Engineer: What surface does the binder cover on this target, a bacterial polymerase beta nucleotidyltransferase domain-containing protein?

Analyst: A leucine-rich patch spanning helix and strand, bordered by acidic residues. Structures and binding effects here are all computed predictions, with no experimental measurements behind them.

Engineer: The target sequence is: MYRLEDMLFLYGSQARDEARPDSDWDILILLDKLKIEVEDYDNVSYPLVELGWSLNECVSPVLYTLKDWMRYHFSPFVHNVKDEGIRLL

The starting design, a 91-residue minibinder, is: MLKKLLKALKFLLKLLKKYRPVFKKLSKKNRKELISIIRDEAQELIEQGKNLSFKEIADEIFESPSYQKFREKFKDEKKDFFDEIDKKRKQ

In silico complex, binder last:
């Protein structure tokens, strides 16, 4: 079951309002766990990709643990998501 | 993945796809605020378990007190923007 601490952020061109009609939907998923496991791609990433297909869109999921998100908060990636990201859940 | 969470996310992506040409006319701050209102209202409606269509959910959101409050803080300043929203709702 997903908890309130599990968060999804839209980032990239769709979040910056620079998207073209064929642009991917870049979505970051923060998981409240210690490490990303193989099952997470099947249980989290793939359903999001399928959801994109149902809308004739390409969703590009990226998984982070909340721990890594906090640990690498100064990285260019995390900085960009904090600046431009839009929380979807 | 919980079915209600997928439904909420699908609604949000579909709404963002439809309204992107209008929403991009807002400042980044105002756009984030509007999307957060839409997200929160959609989650509440979907958690209620009613089987609402995309249009029914969107209409409930655009008629909600939270959205009306957002709209009212601009008074007439952004009349054209909100007229575009109203027009898009009919499509």
């Amino acid at each position: 079951m997903y908890r309130l601490e599990d968060m999804l952020f839209l980032y990239g061109s769709q979040a910056r309002d620079e998207a073209r009609p064929d642009s991917d939907w870049d979505i970051l998923i923060l998981l409240d766990k210690l490490k990303i496991e193989v099952e997470d791609y099947d249980n989290v990433s793939y359903p999001l990709v399928e959801l994109g297909w149902s809308l004739n869109e390409c969703v590009s999921p990226v998984l982070y643990t909340l721990k890594d998100w906090m640990r690498y908060h100064f990285s260019p990636f995390v900085h960009n998501v904090k600046d431009e990201g839009i929380r979807l859940l | 993945m919980l079915k209600k969470l997928l439904k909420a996310l699908k609604f949000l992506l579909k709404l963002l796809k439809k309204y992107r040409p209008v929403f991009k006319k807002l400042s980044k701050k105002n756009r984030k605020e509007l999307i957060s209102i839409i997200r929160d209202e959609a989650q509440e409606l979907i958690e209620q378990g009613k089987n609402l269509s995309f249009k029914e959910i969107a209409d409930e959101i655009f008629e909600s007190p939270s959205y009306q409050k957002f709209r009212e803080k601009f008074k007439d300043e952004k009349k054209d923007f909100f007229d575009e929203i109203d027009k898009k709702r009919k499509q």

How do they meet?

Analyst: The binder's first helix lies across target Leu8, Trp25, Leu51 and Leu55. Its second runs along target Ile86 to Leu89, and its basic side chains reach target Asp17, Glu57 and Asp83.

Engineer: The first trial is L5K. How does its predicted binding compare with the start?

Analyst: It is better. Leu5, in the first helix, rests against target Tyr2 and Leu89, while lysine only grazes Leu89. Reduced contact doesn't explain a gain, though this edge position may suit a side chain comfortable in water. L5K is carried forward.

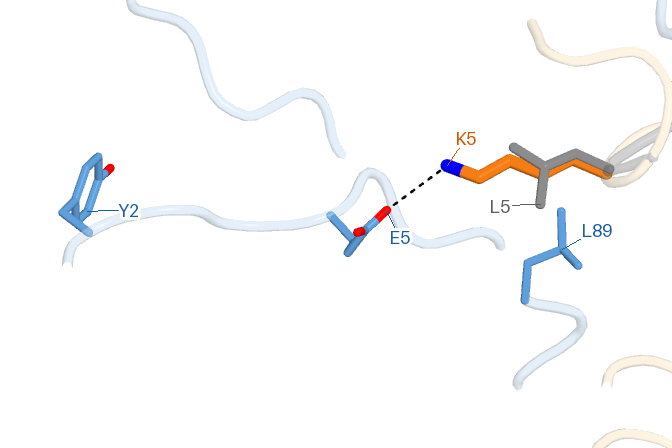
L5K beside target Tyr2, Glu5 and Leu89, with the old side chain gray, the new one orange and target residues blue. Only one of the repeated predictions is pictured each time, with dashes for its possible hydrogen bonds; some don't hold up in repeat predictions, and the text doesn't count them.

Engineer: How does E41V change predicted affinity against the best design so far?

Analyst: It probably lowers it. Neither glutamate nor valine at this second-helix position keeps contact with the target, though binder Lys17 loses its packing on target Trp25. Valine favors helices less, so the effect may be indirect.

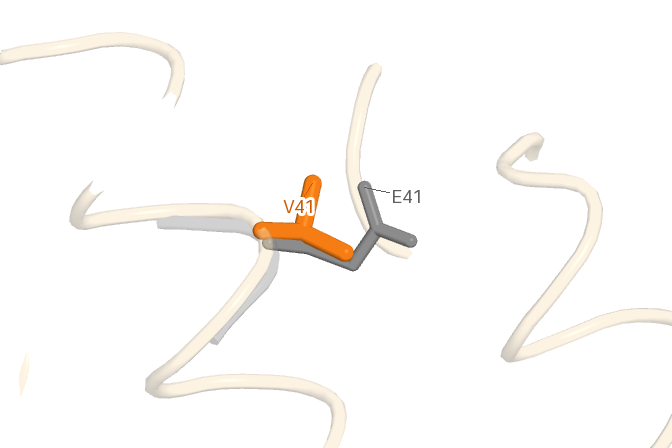
E41V, with no target residue close enough to draw.

Engineer: True or false: F23W with K24R strengthens predicted binding.

Analyst: False, it weakens. In the first helix, Phe23 has no lasting target contact, and tryptophan just brushes target Asp17. Arg24 keeps lysine's packing on Asp17, adding a salt bridge there and a hydrogen bond to the target's Ala19 backbone. Those gains leave the decline unexplained.

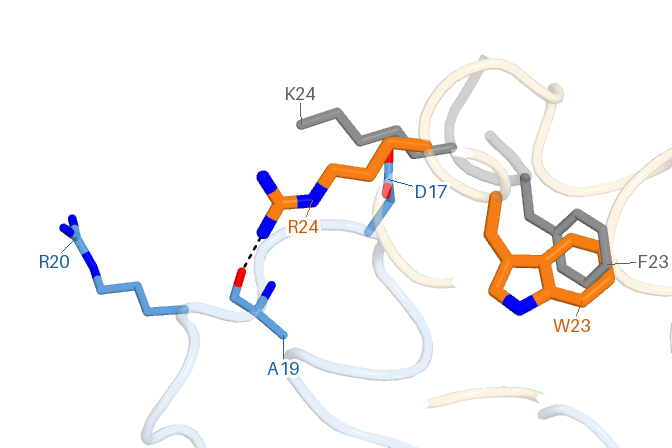
F23W and K24R near target Asp17, Ala19 and Arg20.

Engineer: Do R20F and V22S together make a better or a worse binder?

Analyst: A far worse one in the predictions, with no reliable placement on the target. Binder Arg20 donates a hydrogen bond to target Gln14, which phenylalanine cannot do. Val22 makes no steady target contact, but serine might weaken the first helix. Either substitution could be responsible.

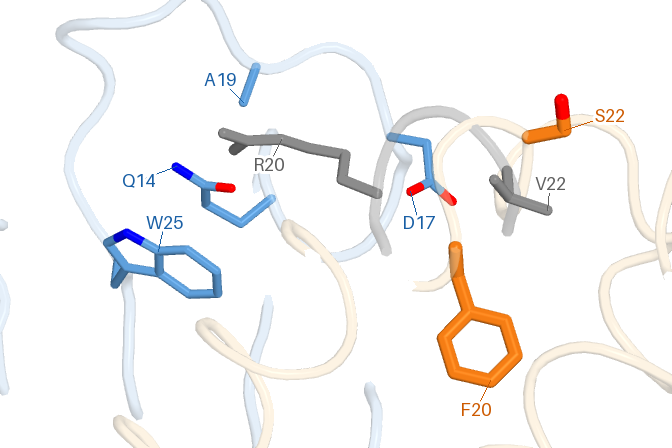
R20F and V22S laid onto the earlier design's pose, near target Gln14, Asp17 and Trp25.

Engineer: Following K32R and R39F, how does the binder compare with the best design so far?

Analyst: It is predicted to bind far worse. In the second helix, Lys32 hydrogen-bonds to the backbone at target Asp83 and Gly85, while arginine keeps only Gly85. Arg39 bonds to the target's Arg87 backbone and lies against Arg87 and Leu88. Phenylalanine packs against Leu88 and Leu89 without that bond. Lost backbone bonds may matter, but the substitutions can't be separated.

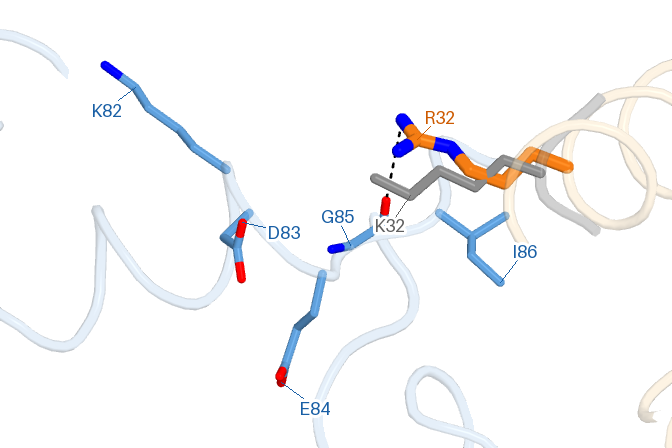
K32R beside target Asp83, Gly85 and Ile86.

Engineer: What does K10F do to affinity?

Analyst: It lowers predicted affinity sharply. Both lysine and phenylalanine lie against target Leu51 and Leu55, so the contacts don't explain it. Perhaps this first-helix position suits a flexible chain that covers leucines while leaving its charged tip in water.

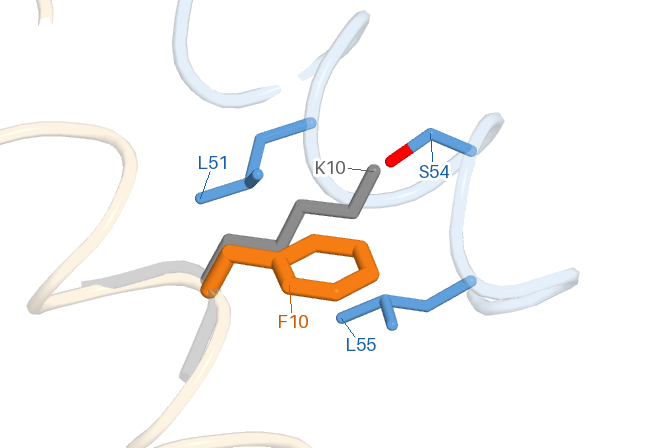
K10F near target Leu51, Ser54 and Leu55.

Engineer: True or false: R20Q improves predicted binding.

Analyst: False, it is essentially unchanged. Glutamine gives up arginine's hydrogen bond to target Gln14 and only skims target Asp17, suggesting that the bond is dispensable. The best design so far still carries L5K alone.

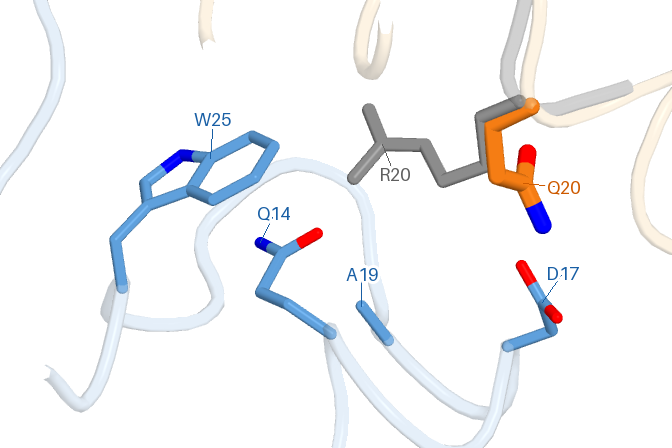
R20Q near target Gln14, Asp17 and Trp25.

Engineer: Is the binder better or worse with L16W and K17W?

Analyst: Much worse by prediction, and its position becomes uncertain. Binder Leu16 and Lys17 both pack against target Trp25. Lys17 also forms a salt bridge with target Glu57 and bonds to the target's Leu55 backbone. Tryptophans may crowd this part of the first helix, and they cannot supply the positive charge.

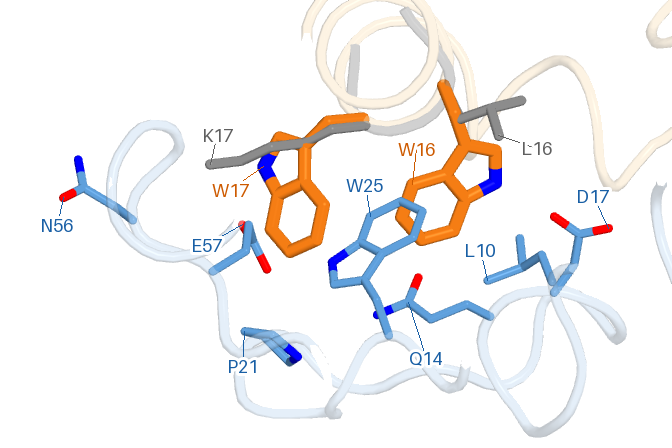
L16W and K17W laid onto the earlier design's pose, near target Trp25 and Glu57.

Engineer: How does binding compare after L16E alone?

Analyst: It is predicted to be far worse, with no dependable bound arrangement. Glutamate replaces the leucine that meets target Trp25. Burying a charge in such nonpolar surroundings is costly, which plausibly accounts for the loss.

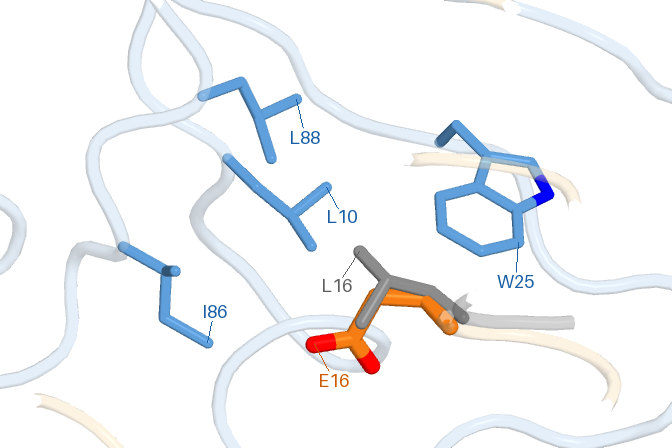
L16E among target Leu10, Trp25, Ile86 and Leu88.

Engineer: How does K32N affect predicted affinity?

Analyst: It probably falls. Lysine's bonds to the backbone at target Asp83 and Gly85 disappear, and asparagine finds no steady partner. With arginine also keeping only part of that bonding, lysine's reach and charged tip seem well matched to this site.

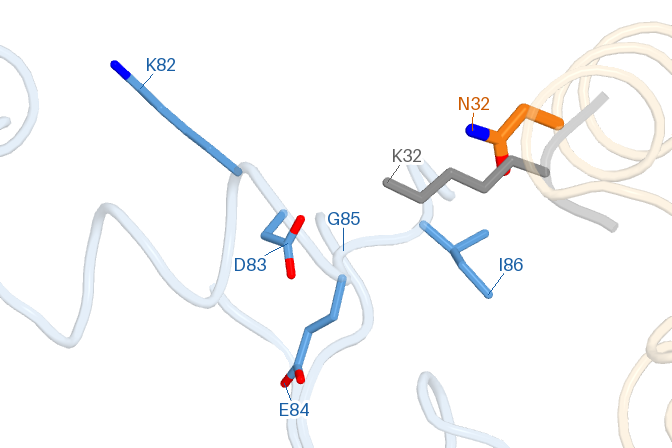
K32N near target Asp83, Glu84 and Gly85.

Engineer: True or false: A8I plus R39H strengthens binding.

Analyst: False, predicted binding is far weaker and the placement unreliable. Ala8, in the first helix, only grazes target Leu89, and isoleucine needs more room. Histidine may be too short to copy binder Arg39's bond to the target's Arg87 backbone. Neither substitution is isolated.

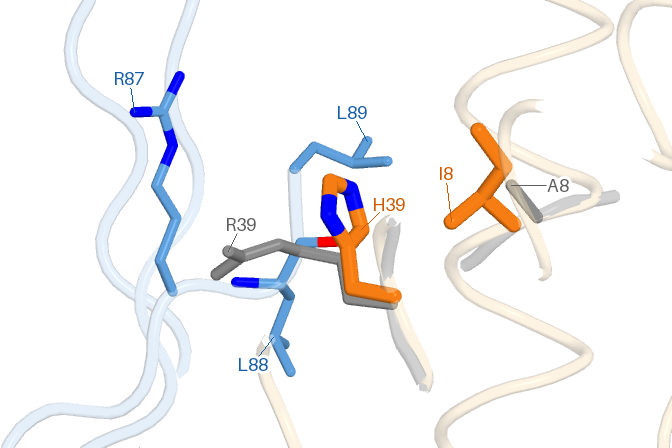
A8I and R39H laid onto the earlier design's pose, near target Arg87, Leu88 and Leu89.

Engineer: Does M1F make a better or a worse binder?

Analyst: A worse one, according to the predictions. Met1, in the binder's opening loop, nestles against target Leu8 and Leu48, while phenylalanine holds no lasting contact. A flexible chain may settle there more easily than a rigid ring.

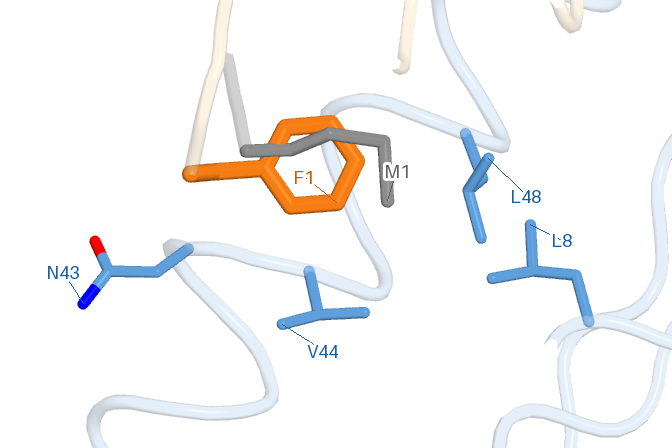
M1F near target Leu8, Val44 and Leu48.

Engineer: With R20Q and R31K together, how does the binder compare with the best design so far?

Analyst: It is predicted to bind better. Gln20 again lacks the bond to target Gln14. In the second helix, Lys31 gives up arginine's packing on target Asp17 but keeps the salt bridge and adds a hydrogen bond to the target's Ala15 backbone. Binder Met1 also gains a backbone bond with target Asn43. Since R20Q alone changes little, R31K likely supplies the gain, at least alongside Gln20. Both join L5K in the best design so far.

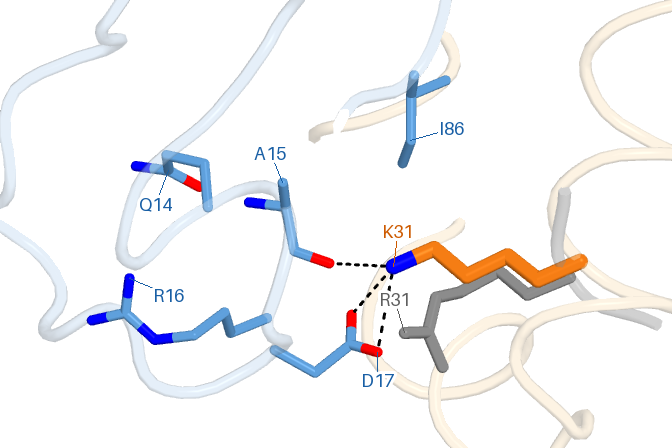
R31K beside target Ala15, Asp17 and Ile86.

Engineer: How do L6I and K24R change affinity?

Analyst: They lower it in the predictions. Leu6, in the first helix, sits against target Pro47 and Leu51, whereas isoleucine only brushes Leu51. Arg24 touches target Asp17 as lysine does. Isoleucine's branching near the backbone may fit poorly, but K24R could contribute.

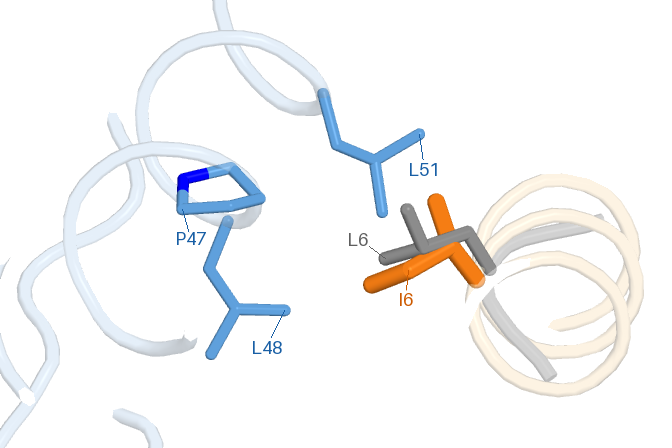
L6I near target Pro47, Leu48 and Leu51.

Engineer: True or false: F23W with K24R strengthens predicted binding on this updated design.

Analyst: False, it weakens here too. Trp23 again skims target Asp17, and Arg24 packs there without its earlier salt bridge. Farther off, binder Met1 loses target Leu8 and Asn43, and binder Leu6 loses target Pro47, hinting that the first helix shifts.

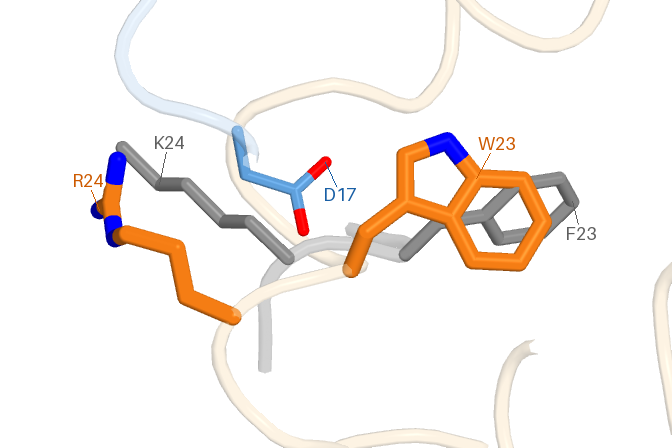
F23W and K24R beside target Asp17.

Engineer: Do L15E and L16F leave the binder better or worse?

Analyst: Far worse, as modelled. Neither leucine nor glutamate at binder position 15 holds a target contact. Phe16 extends leucine's contact with target Trp25 to Leu10, Gln14 and Ile86, yet binder Met1 and Leu6 lose contacts. The ring might displace the first helix, or Glu15 might disturb the binder's own packing.

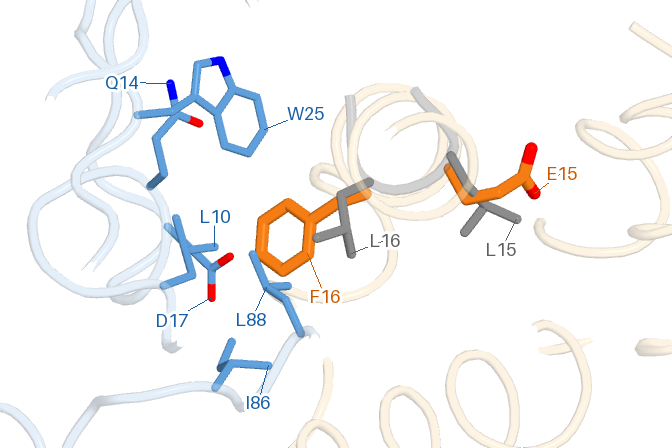
L15E and L16F near target Leu10, Gln14, Trp25 and Ile86.

Engineer: Following L13N, how does binding compare?

Analyst: It is predicted to be much worse, with no trustworthy placement. Leu13, in the first helix, packs against target Trp25 and Leu55. Asparagine's polar amide would probably lack partners on that oily surface, and it also supports a helix less well.

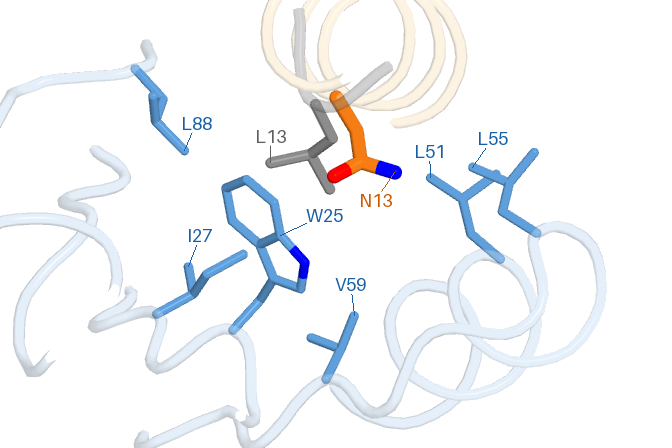
L13N among target Trp25, Ile27, Leu51 and Leu55.

Engineer: What do L9A and I35V do to affinity?

Analyst: They probably leave it about the same. Leu9, in the first helix, contacts target Leu8, Leu51 and Leu88, while alanine only grazes Leu8, Leu88 and Leu89. In the second helix, valine keeps isoleucine's contact with target Ile86. Binder Arg39 gains packing on target Leu89, which may partly compensate. The pair isn't carried forward.

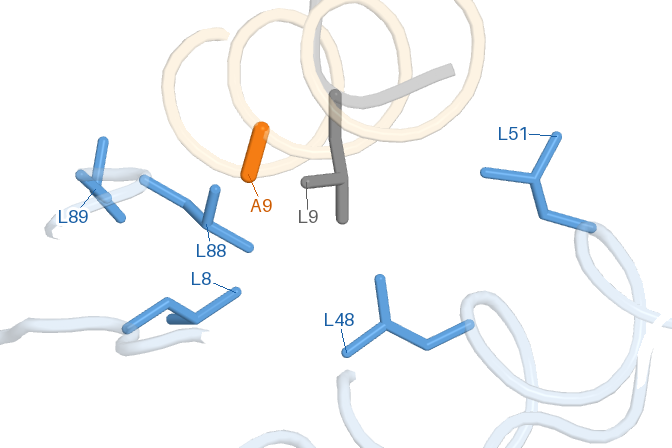
L9A near target Leu8, Leu51, Leu88 and Leu89.

Engineer: Which design is best overall?

Analyst: The one with L5K, R20Q and R31K, which has a confidently modelled interface and is predicted to bind better than the start.

Its sequence is: MLKKKLKALKFLLKLLKKYQPVFKKLSKKNKKELISIIRDEAQELIEQGKNLSFKEIADEIFESPSYQKFREKFKDEKKDFFDEIDKKRKQ

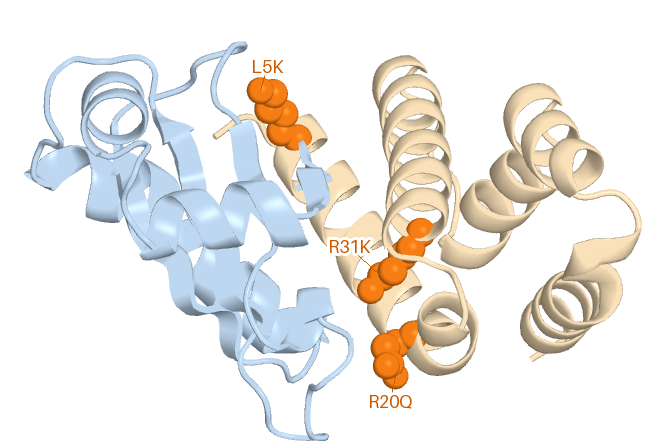
The final complex, with the target pale blue, the binder pale orange and side chains that differ from the start as orange spheres.

Engineer: What does this target want from a binder?

Analyst: The predictions favor leucines at binder positions 13 and 16 against target Trp25 and, less certainly, at position 6 against target Pro47 and Leu51. Positions 9 and 35 tolerate smaller nonpolar side chains, at least together.

Around that core they favor flexible side chains: methionine at binder position 1 and lysines at 5 and 10, with Lys31 reaching target Asp17 and Ala15, and Lys32 the backbone at target Asp83 and Gly85. Binder Lys17, paired with target Glu57, and Arg39, along the target's final strand, also look worth keeping, though they change only alongside other substitutions. Position 20 accepts arginine or glutamine.

The predictions argue against polar side chains at binder positions 13 and 16, phenylalanine at 1 or 10, asparagine at 32 and valine at 41. Every variant that adds an aromatic ring is predicted to bind worse, even when the ring touches more of the target.